User: Which surface of this Roseobacteraceae glutathione-dependent peroxiredoxin does the antibody Fv cover?

Target: MAIEVGERLPEGTLLRRADGRNEEVPTRDLFANRRVVLFGVPGAFTGTCSTAHVPSYMRVMAPLAARGVDEVVCVSVNDPWVMQAWGESTGATMAGITLLADPSGDWVEALGQSFTYAPSGFYGRCRRFSALVEDGVVRIWHEELGAGVCEATAGEAMLAAMA

Starting Fv: VH: QVQLVQSGAEVKKPGSSVKVSCKASGYTFDDYLISWVRQAPGQGLEYLGYIGPYDGFTNYNEKFKGRVTITADKSTSTAYMELSSLRSEDTAVYYCARRLYGSLGYDDFDVWGQGTMVTVSS VL: DVVMTQSPLSLPVTLGQPASISCRSSQSLYRSLNGNLLNWFQQRPGQSPRRLIYKASNRASGVPDRFSGSGSGTDFTLKISRVEAEDVGVYYCMQDKQYPFTFGQGTKLEIK

The two are predicted to dock like this:
Amino acid sequence: MAIEVGERLPEGTLLRRADGRNEEVPTRDLFANRRVVLFGVPGAFTGTCSTAHVPSYMRVMAPLAARGVDEVVCVSVNDPWVMQAWGESTGATMAGITLLADPSGDWVEALGQSFTYAPSGFYGRCRRFSALVEDGVVRIWHEELGAGVCEATAGEAMLAAMA
Amino acid sequence: QVQLVQSGAEVKKPGSSVKVSCKASGYTFDDYLISWVRQAPGQGLEYLGYIGPYDGFTNYNEKFKGRVTITADKSTSTAYMELSSLRSEDTAVYYCARRLYGSLGYDDFDVWGQGTMVTVSS
Amino acid sequence: DVVMTQSPLSLPVTLGQPASISCRSSQSLYRSLNGNLLNWFQQRPGQSPRRLIYKASNRASGVPDRFSGSGSGTDFTLKISRVEAEDVGVYYCMQDKQYPFTFGQGTKLEIK
């Protein structure tokens, strides 16, 4: 179920808004021959995602860049319009975080990160995780122990694990 | 004022190795990547790879993987490029260059070293 | 590898006249949030390269406003509105969208 360090991420196609259109982002183009920090969230505009998880990566953009991280990517099972609005609302887009949608949830499911929690209205959403990915291969993988927790997957924890 | 100052010219025989240094000043060495680029006489520019000096992470152009080694010494703010098994085709000026991180992401090669001529001849 | 093709390879220009250099890439240099990852460098005789333009159209610090870059996707242009004597040298485009970074062949600008 959980992806392991040393495994290759599954291939897929994610979406974003660009110039008034939905732009396809193949995961091969995103990860091939690049060093990427990837984090997944249960939903745009939700509390912990907006107040803790995204801001934690905004704080560490410069030190991640100094370690040769080519891109910081946030993925969520939302549509690309929601992801765009959320990136603007949080300041994540201005900070340089790439926000990508997996509207079908197919890629998140292939990662083994799909979950459902009806009390929050979460159906086929992405569990909170973070990863360092090199040329499509997972080198660091963090998950949270409980709902609404952002500690192990936070930007500072990723930066510390790369030391 | 940001500077990258490289070691002096070298004359080498085929089959030997060369190690070129690139000393940084005017900025925090650990915070920026150093890349290496070469230029054969009368030819264009060719990318070799980079190092992140903070953690020593490297990425090499596959054409040179196995012959090129890029290292950094944080205590002296100096990056090094070593090229082994030299051939006459490796005769070139070797440059180091810095990657800048700014508000719009990465900008490559904002500052260059002065270049180091490496001549490979028998 | 992304192939970068410049034209012309040799560009004789009369002082005070405009100059234009074209660069084409074998694939799009556009990346979401980063724009078009195309750079222009100037190499004066006997000197190391100097960055003129980054991200297709942004002038580097200290570069005169007679230099401008334009284009998107696979087609890019460097323009000099009025060539001066100090503009003699070789001009290179470079993509930094994907590793390995690759350069055009160079355009040698000379004064007639």
């Amino acid at each position: 179920m959980a992806i392991e360090v040393g495994e290759r991420l599954p291939e897929g196609t994610l979406l974003r808004r660009a110039d008034g259109r939905n732009e396809e982002v193949p995961t091969r183009d995103l990860f091939a021959n690049r060093r990427v920090v990837l984090f997944g969230v249960p939903g745009a505009f939700t509390g912990t995602c907006s107040t803790a998880h995204v801001p934690s990566y905004m704080r560490v953009m410069a030190p991640l860049a100094a370690r040769g991280v080519d891109e910081v990517v946030c993925v969520s099972v939302n549509d690309p319009w929601v992801m765009q609005a959320w990136g603007e609302s949080t300041g994540a887009t201005m900070a340089g975080i790439t926000l990508l949608a997996d509207p079908s949830g197919d890629w998140v499911e292939a990662l083994g990160q799909s979950f459902t929690y009806a009390p929050s209205g979460f159906y086929g959403r992405c569990r909170r995780f973070s990863a360092l990915v090199e040329d499509g291969v997972v080198r660091i993988w963090h998950e949270e122990l409980g709902a609404g927790v952002c500690e192990a997957t936070a930007g500072e924890a990723m930066l510390a694990a790369m030391a | 004022q940001v500077q990258l100052v490289q070691s002096g010219a070298e004359v080498k025989k085929p089959g030997s190795s060369v190690k070129v240094s690139c000393k940084a000043s005017g900025y925090t060495f650990d915070d920026y990547l150093i890349s290496w680029v070469r230029q054969a006489p009368g030819q264009g520019l060719e990318y070799l790879g980079y190092i992140g000096p903070y953690d020593g992470f490297t990425n090499y152009n596959e054409k040179f993987k196995g012959r090129v080694t890029i290292t950094a010494d944080k205590s002296t703010s100096t990056a090094y490029m070593e090229l082994s098994s030299l051939r006459s085709e490796d005769t070139a000026v070797y440059y180091c260059a810095r990657r800048l991180y700014g508000s719009l992401g990465y900008d490559d090669f904002d500052v260059w070293g002065q270049g180091t001529m490496v001549t490979v001849s028998s | 590898d992304v192939v970068m093709t410049q034209s012309p390879l040799s560009l004789p220009v009369t002082l005070g006249q405009p100059a234009s250099i074209s660069c084409r890439s074998s694939q799009s240099l556009y990346r979401s949030l980063n724009g078009n990852l195309l750079n222009w460098f100037q190499q004066r005789p006997g000197q190391s390269p100097r960055r003129l333009i980054y991200k297709a159209s942004n002038r580097a610090s200290g570069v005169p406003d007679r230099f401008s870059g334009s284009g998107s996707g696979t087609d890019f242009t460097l323009k000099i509105s009025r060539v001066e004597a100090e503009d003699v040298g070789v001009y290179y485009c470079m993509q930094d969208k994907q590793y390995p970074f690759t350069f055009g062949q160079g355009t040698k600008l000379e004064i007639k």

Advisor: It covers a helix and loop running from Met61 to Asp70, the neighbouring Asn33 to Arg35 stretch, and a strand surface bearing Arg16, Glu23 and Thr98. VH takes the helix and Arg35, VL takes the strand surface, and both reach target Asp70. All structures and binding effects here are predicted by computation, and none is measured.

Numbering is sequential along each chain, not an antibody scheme. Each mutant is compared with its parent, the best design so far.

User: What does VH Y54E + VH N59Q + VL P100N do?

Advisor: It ranks far worse. In the parent, VH Tyr54 in CDR-H2 lies against target Arg67 and hydrogen-bonds to it, VH Asn59 grazes target Asn33, and VL Pro100 has no lasting contact. Losing the tyrosine may matter, but the mutant has no reliable pose, and the changes cannot be separated.

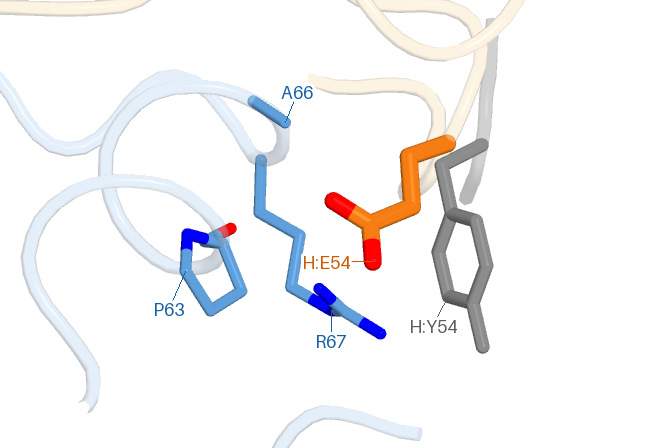
VH Y54E is overlaid on the parent's pose near target Ala66 and Arg67, with the old side chain gray, the new one orange and target residues blue. In every panel, a dashed line is a polar contact in that particular model; the text counts only contacts that most of the models share.

User: And VH F57Y alone?

Advisor: This mutant ranks worse. VH Phe57 in CDR-H2 rests against target Arg35. Tyrosine keeps the ring and adds only a hydroxyl, yet the pose becomes uncertain, which the contacts do not explain.

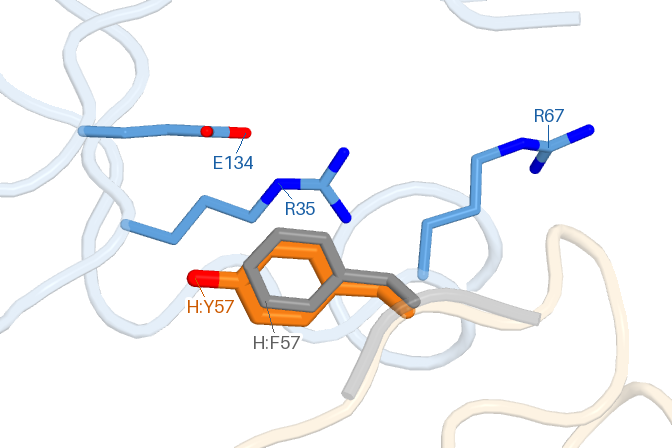
VH F57Y is shown with target Arg35, Arg67 and Glu134.

User: How about VH D31V + VH F57Q + VL L33Y?

Advisor: Far worse is how it ranks. The parent's VH Asp31 skims target Ala66, and VL Leu33 in CDR-L1 sits on target Thr98. Glutamine at VH 57 removes the ring beside target Arg35, but without a dependable pose no single change can be blamed.

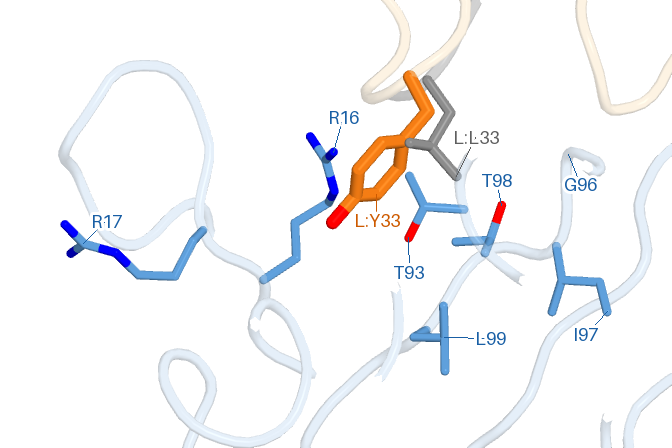
VL L33Y is laid onto the parent's pose near target Arg16, Thr93 and Thr98.

User: What comes of VH F57E + VL Y30Q + VL D96S?

Advisor: The combination ranks far worse and cannot be placed with confidence. It removes the rings of VH Phe57, on target Arg35, and VL Tyr30, on target Glu23; VL Asp96 has no stable target contact. Glutamate could pair with arginine in principle, but nothing suggests that it compensates here.

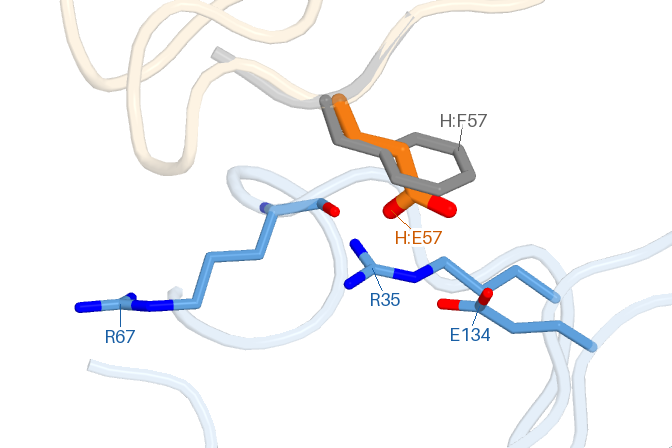
VH F57E appears on the parent's pose with target Arg35, Arg67 and Glu134.

User: And VH F57L + VL R31K + VL Y99M?

Advisor: It also ranks far worse, with no trustworthy pose. Besides losing the VH Phe57 ring, it replaces VL Arg31, which lies against target Arg34, and VL Tyr99 in CDR-L3, which hydrogen-bonds to target Asp70. Methionine has no hydroxyl to offer that carboxylate, one plausible cost.

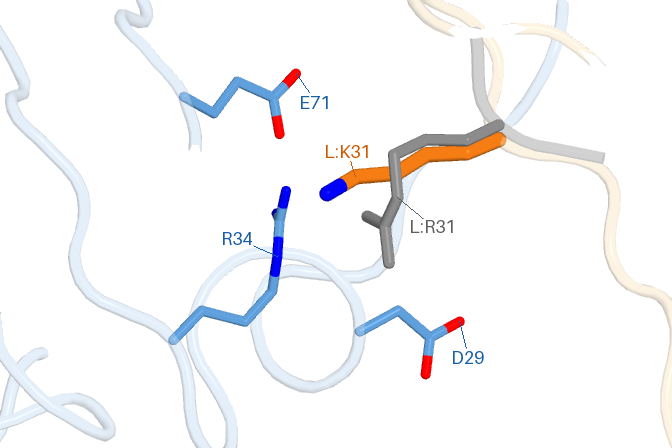
VL R31K is superimposed on the parent's pose near target Asp29 and Arg34.

User: What about VH D31M + VH L33K + VH F57G?

Advisor: This one ranks far worse. VH Leu33 in CDR-H1 covers target Gly68, where lysine would bring a charge to a nonpolar contact, and glycine leaves no side chain for target Arg35. Either could matter more than the light touch of VH Asp31, though the mutant's placement is unresolved.

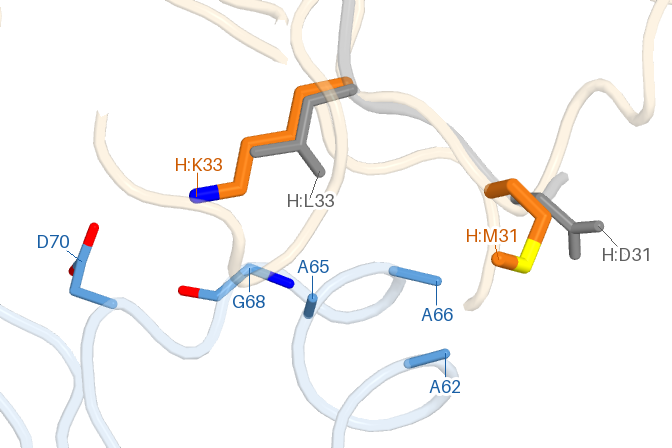
VH L33K and VH D31M are overlaid on the parent's pose near target Ala66 and Gly68.

User: What happens with VH Y101T?

Advisor: It ranks about the same, so the parent stays. VH Tyr101 in CDR-H3 spans target Met61, Ala62 and Ala65, whereas threonine meets target Gly68 in a shifted pose. VH Leu104 takes over target Met61 and Ala62, while VH Tyr106 trades target Ala65 and Val69 for a hydrogen bond to Arg34. The salt bridge from VH Arg99 to target Asp70 disappears. Gains and losses seem to balance.

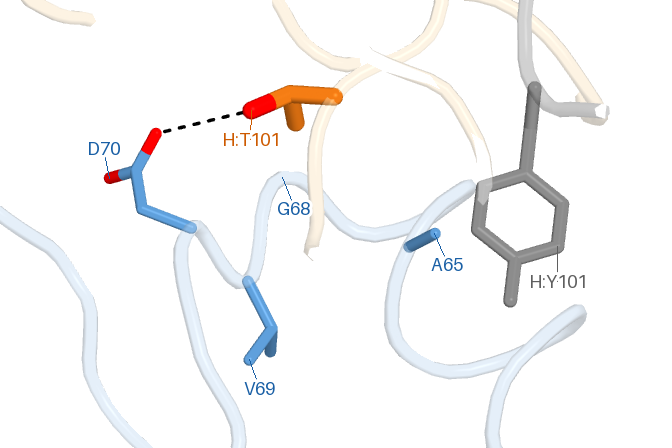
VH Y101T is shown near target Gly68 and Asp70, with the parent laid onto the new pose.

User: And VH D30T + VH F57Y + VL L33V?

Advisor: It ranks far better and becomes the parent. VL Val33 keeps target Thr98 and adds Arg16, and VL Tyr30 gains a hydrogen bond to target Glu23. Like their predecessors, VH Thr30 brushes target Ala66 and VH Tyr57 leans on target Arg35. Since VH F57Y alone ranks worse, the gain presumably depends on the other changes, perhaps through a better-seated CDR-L1.

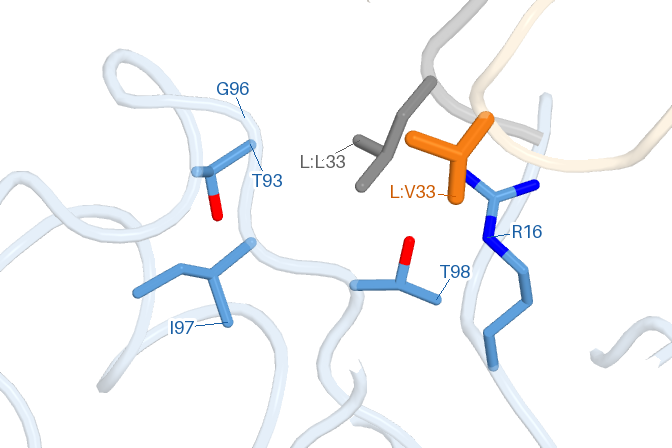
VL L33V is shown with target Arg16 and Thr98.

User: How does VH Y101W + VL R31E + VL Q98N fare?

Advisor: Against the new parent it ranks far worse, without a settled pose. In that parent, VH Tyr101 covers the helix and bonds to the backbone of target Ala95, VL Arg31 bonds to that of target Asp29, and VL Gln98 grazes target Asn33. Tryptophan may fit poorly, and glutamate cannot donate arginine's hydrogen bond.

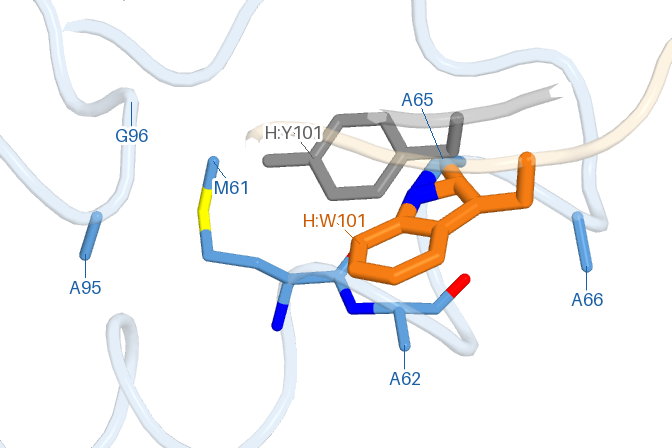
VH Y101W is shown with target Met61, Ala62, Ala65 and Ala95.

User: What about VL V33Y?

Advisor: The mutant ranks better and is carried forward. Tyrosine retains valine's contacts with target Arg16 and Thr98, reaches Thr93 and Leu99, and hydrogen-bonds to the Leu99 backbone. Its length and polar tip appear to suit this surface, so the earlier mutant containing VL L33Y probably suffers from its other changes or its different parent.

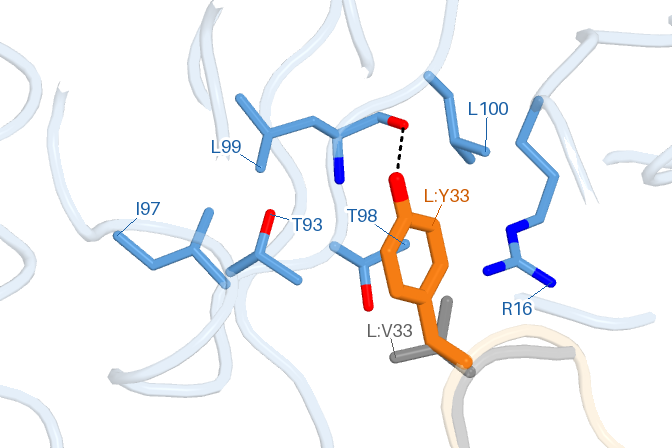
VL V33Y is shown with target Arg16, Thr93, Thr98 and Leu99.

User: And VH Y54L + VH Y106I + VL Y99F?

Advisor: That set ranks far worse. The parent's VH Tyr106 hydrogen-bonds to the backbone of target Val69 and Asp70, VL Tyr99 bonds to the same aspartate, and VH Tyr54 rests on target Arg67. No clear pose emerges, but removing these hydroxyls plausibly undermines the contacts around target Asp70.

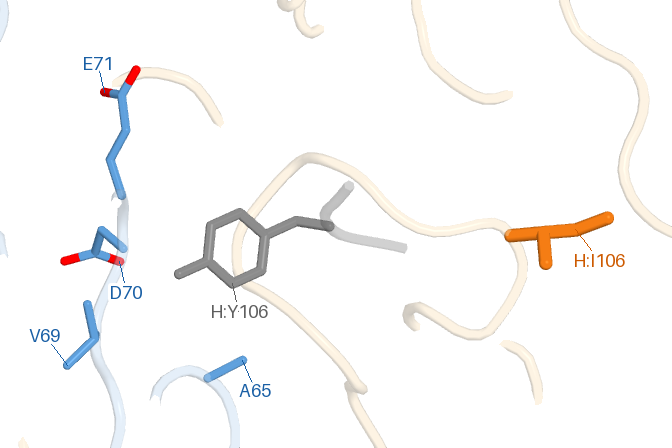
VH Y106I is placed on the parent's pose near target Val69 and Asp70.

User: What does VL R31E + VL Y99T + VL P100N give?

Advisor: It ranks far worse, and its position is uncertain. Glutamate would remove the like-charge pairing of VL Arg31 with target Arg34, but forfeit the bond to target Asp29. Threonine is probably too short to reach target Asp70, while VL Pro100 has only a glancing contact with target Asn33 to lose.

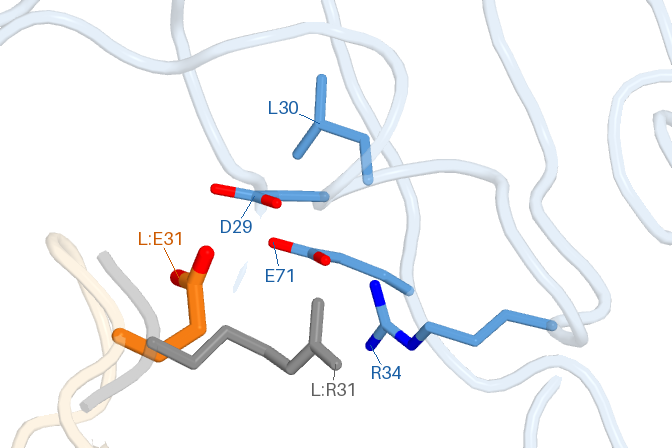
VL R31E is overlaid on the parent's pose near target Asp29, Arg34 and Glu71.

User: How about VH G52D + VH Y106W + VL R31S?

Advisor: Again the mutant ranks far worse and lacks a reliable pose. VH Gly52 just reaches target Ala66, so aspartate may crowd that spot. Tryptophan lacks the VH Tyr106 hydroxyl, and serine is unlikely to match VL Arg31 in reaching target Asp29. Any of these could contribute.

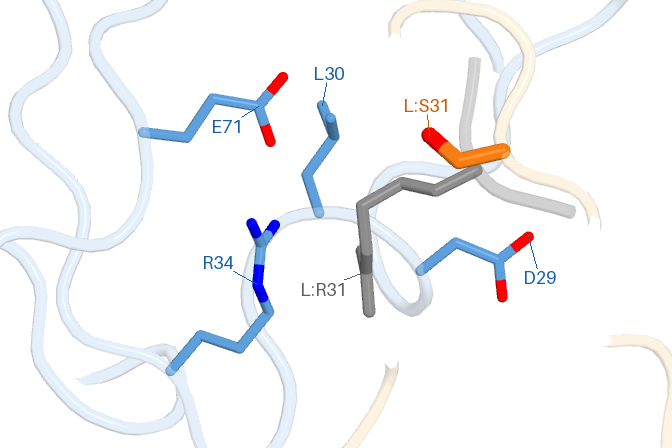
VL R31S is laid onto the parent's pose near target Asp29 and Arg34.

User: And VH Y101F + VH Y106F + VL Y33V?

Advisor: It ranks far worse. The pose shifts, with VH Phe101 leaving target Ala62 for Val69 and Asp70, and VH Phe106 holding no steady contact. VL Val33 meets target Val25 and Thr98 but lacks the Leu99 bond. VL Ser32 also loses its hydrogen bonds to target Arg16 and Glu23, and VL Tyr99 stops packing against target Asp70. The removed hydroxyls may help hold the parent's orientation.

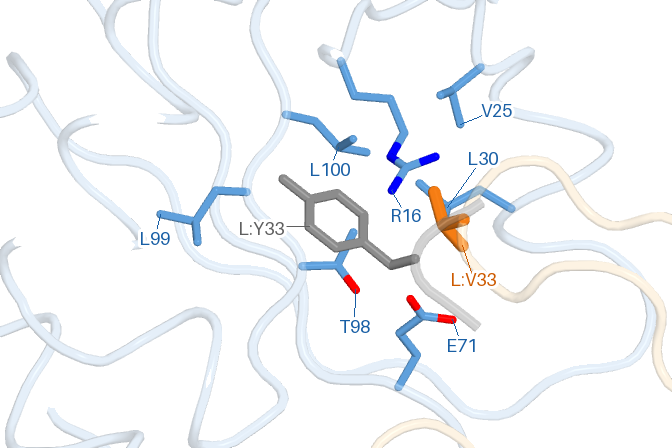
VL Y33V is shown with target Arg16, Val25, Thr98 and Leu99.

User: Which design ranks best overall, and what does this target want?

Advisor: The best carries VH D30T + VH F57Y + VL L33Y and ranks far better than the start, with a confidently predicted interface.

Final Fv: VH: QVQLVQSGAEVKKPGSSVKVSCKASGYTFTDYLISWVRQAPGQGLEYLGYIGPYDGYTNYNEKFKGRVTITADKSTSTAYMELSSLRSEDTAVYYCARRLYGSLGYDDFDVWGQGTMVTVSS VL: DVVMTQSPLSLPVTLGQPASISCRSSQSLYRSYNGNLLNWFQQRPGQSPRRLIYKASNRASGVPDRFSGSGSGTDFTLKISRVEAEDVGVYYCMQDKQYPFTFGQGTKLEIK

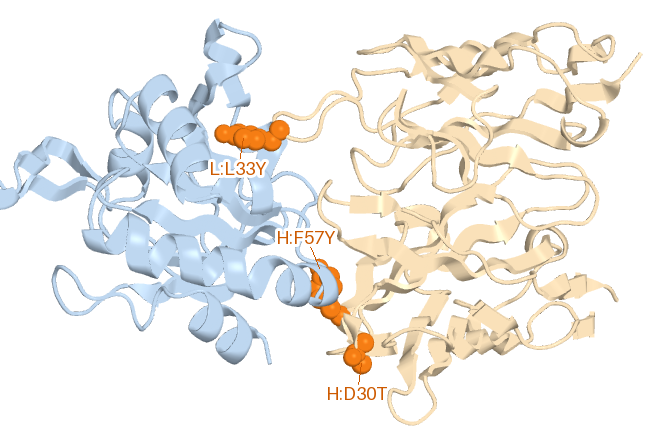
The whole complex shows the target in pale blue and the binder in pale orange, with side chains that differ from the start as orange spheres.

The predictions favor tyrosine at VL 33, reaching across target Thr98 to the Leu99 backbone; its advantage over valine is the only gain isolated by a single change. Nearby, they favor hydroxyls at VL Tyr30 and Ser32 for target Glu23 and Arg16.

Around target Asp70, they favor a positive charge at VH Arg99 and hydrogen-bonding rings at VH Tyr106 and VL Tyr99. VH Leu33 supplies nonpolar cover for target Gly68, and rings at VH 54 and 57 lie against target Arg67 and Arg35. VH Tyr101 covers the helix, although threonine is tolerated.

The predictions disfavor stripping those rings from the arginines, replacing the tyrosines around target Asp70, or exchanging VL Arg31 merely because it neighbours another positive charge. These cautions rest on combined changes, so each position's share remains uncertain.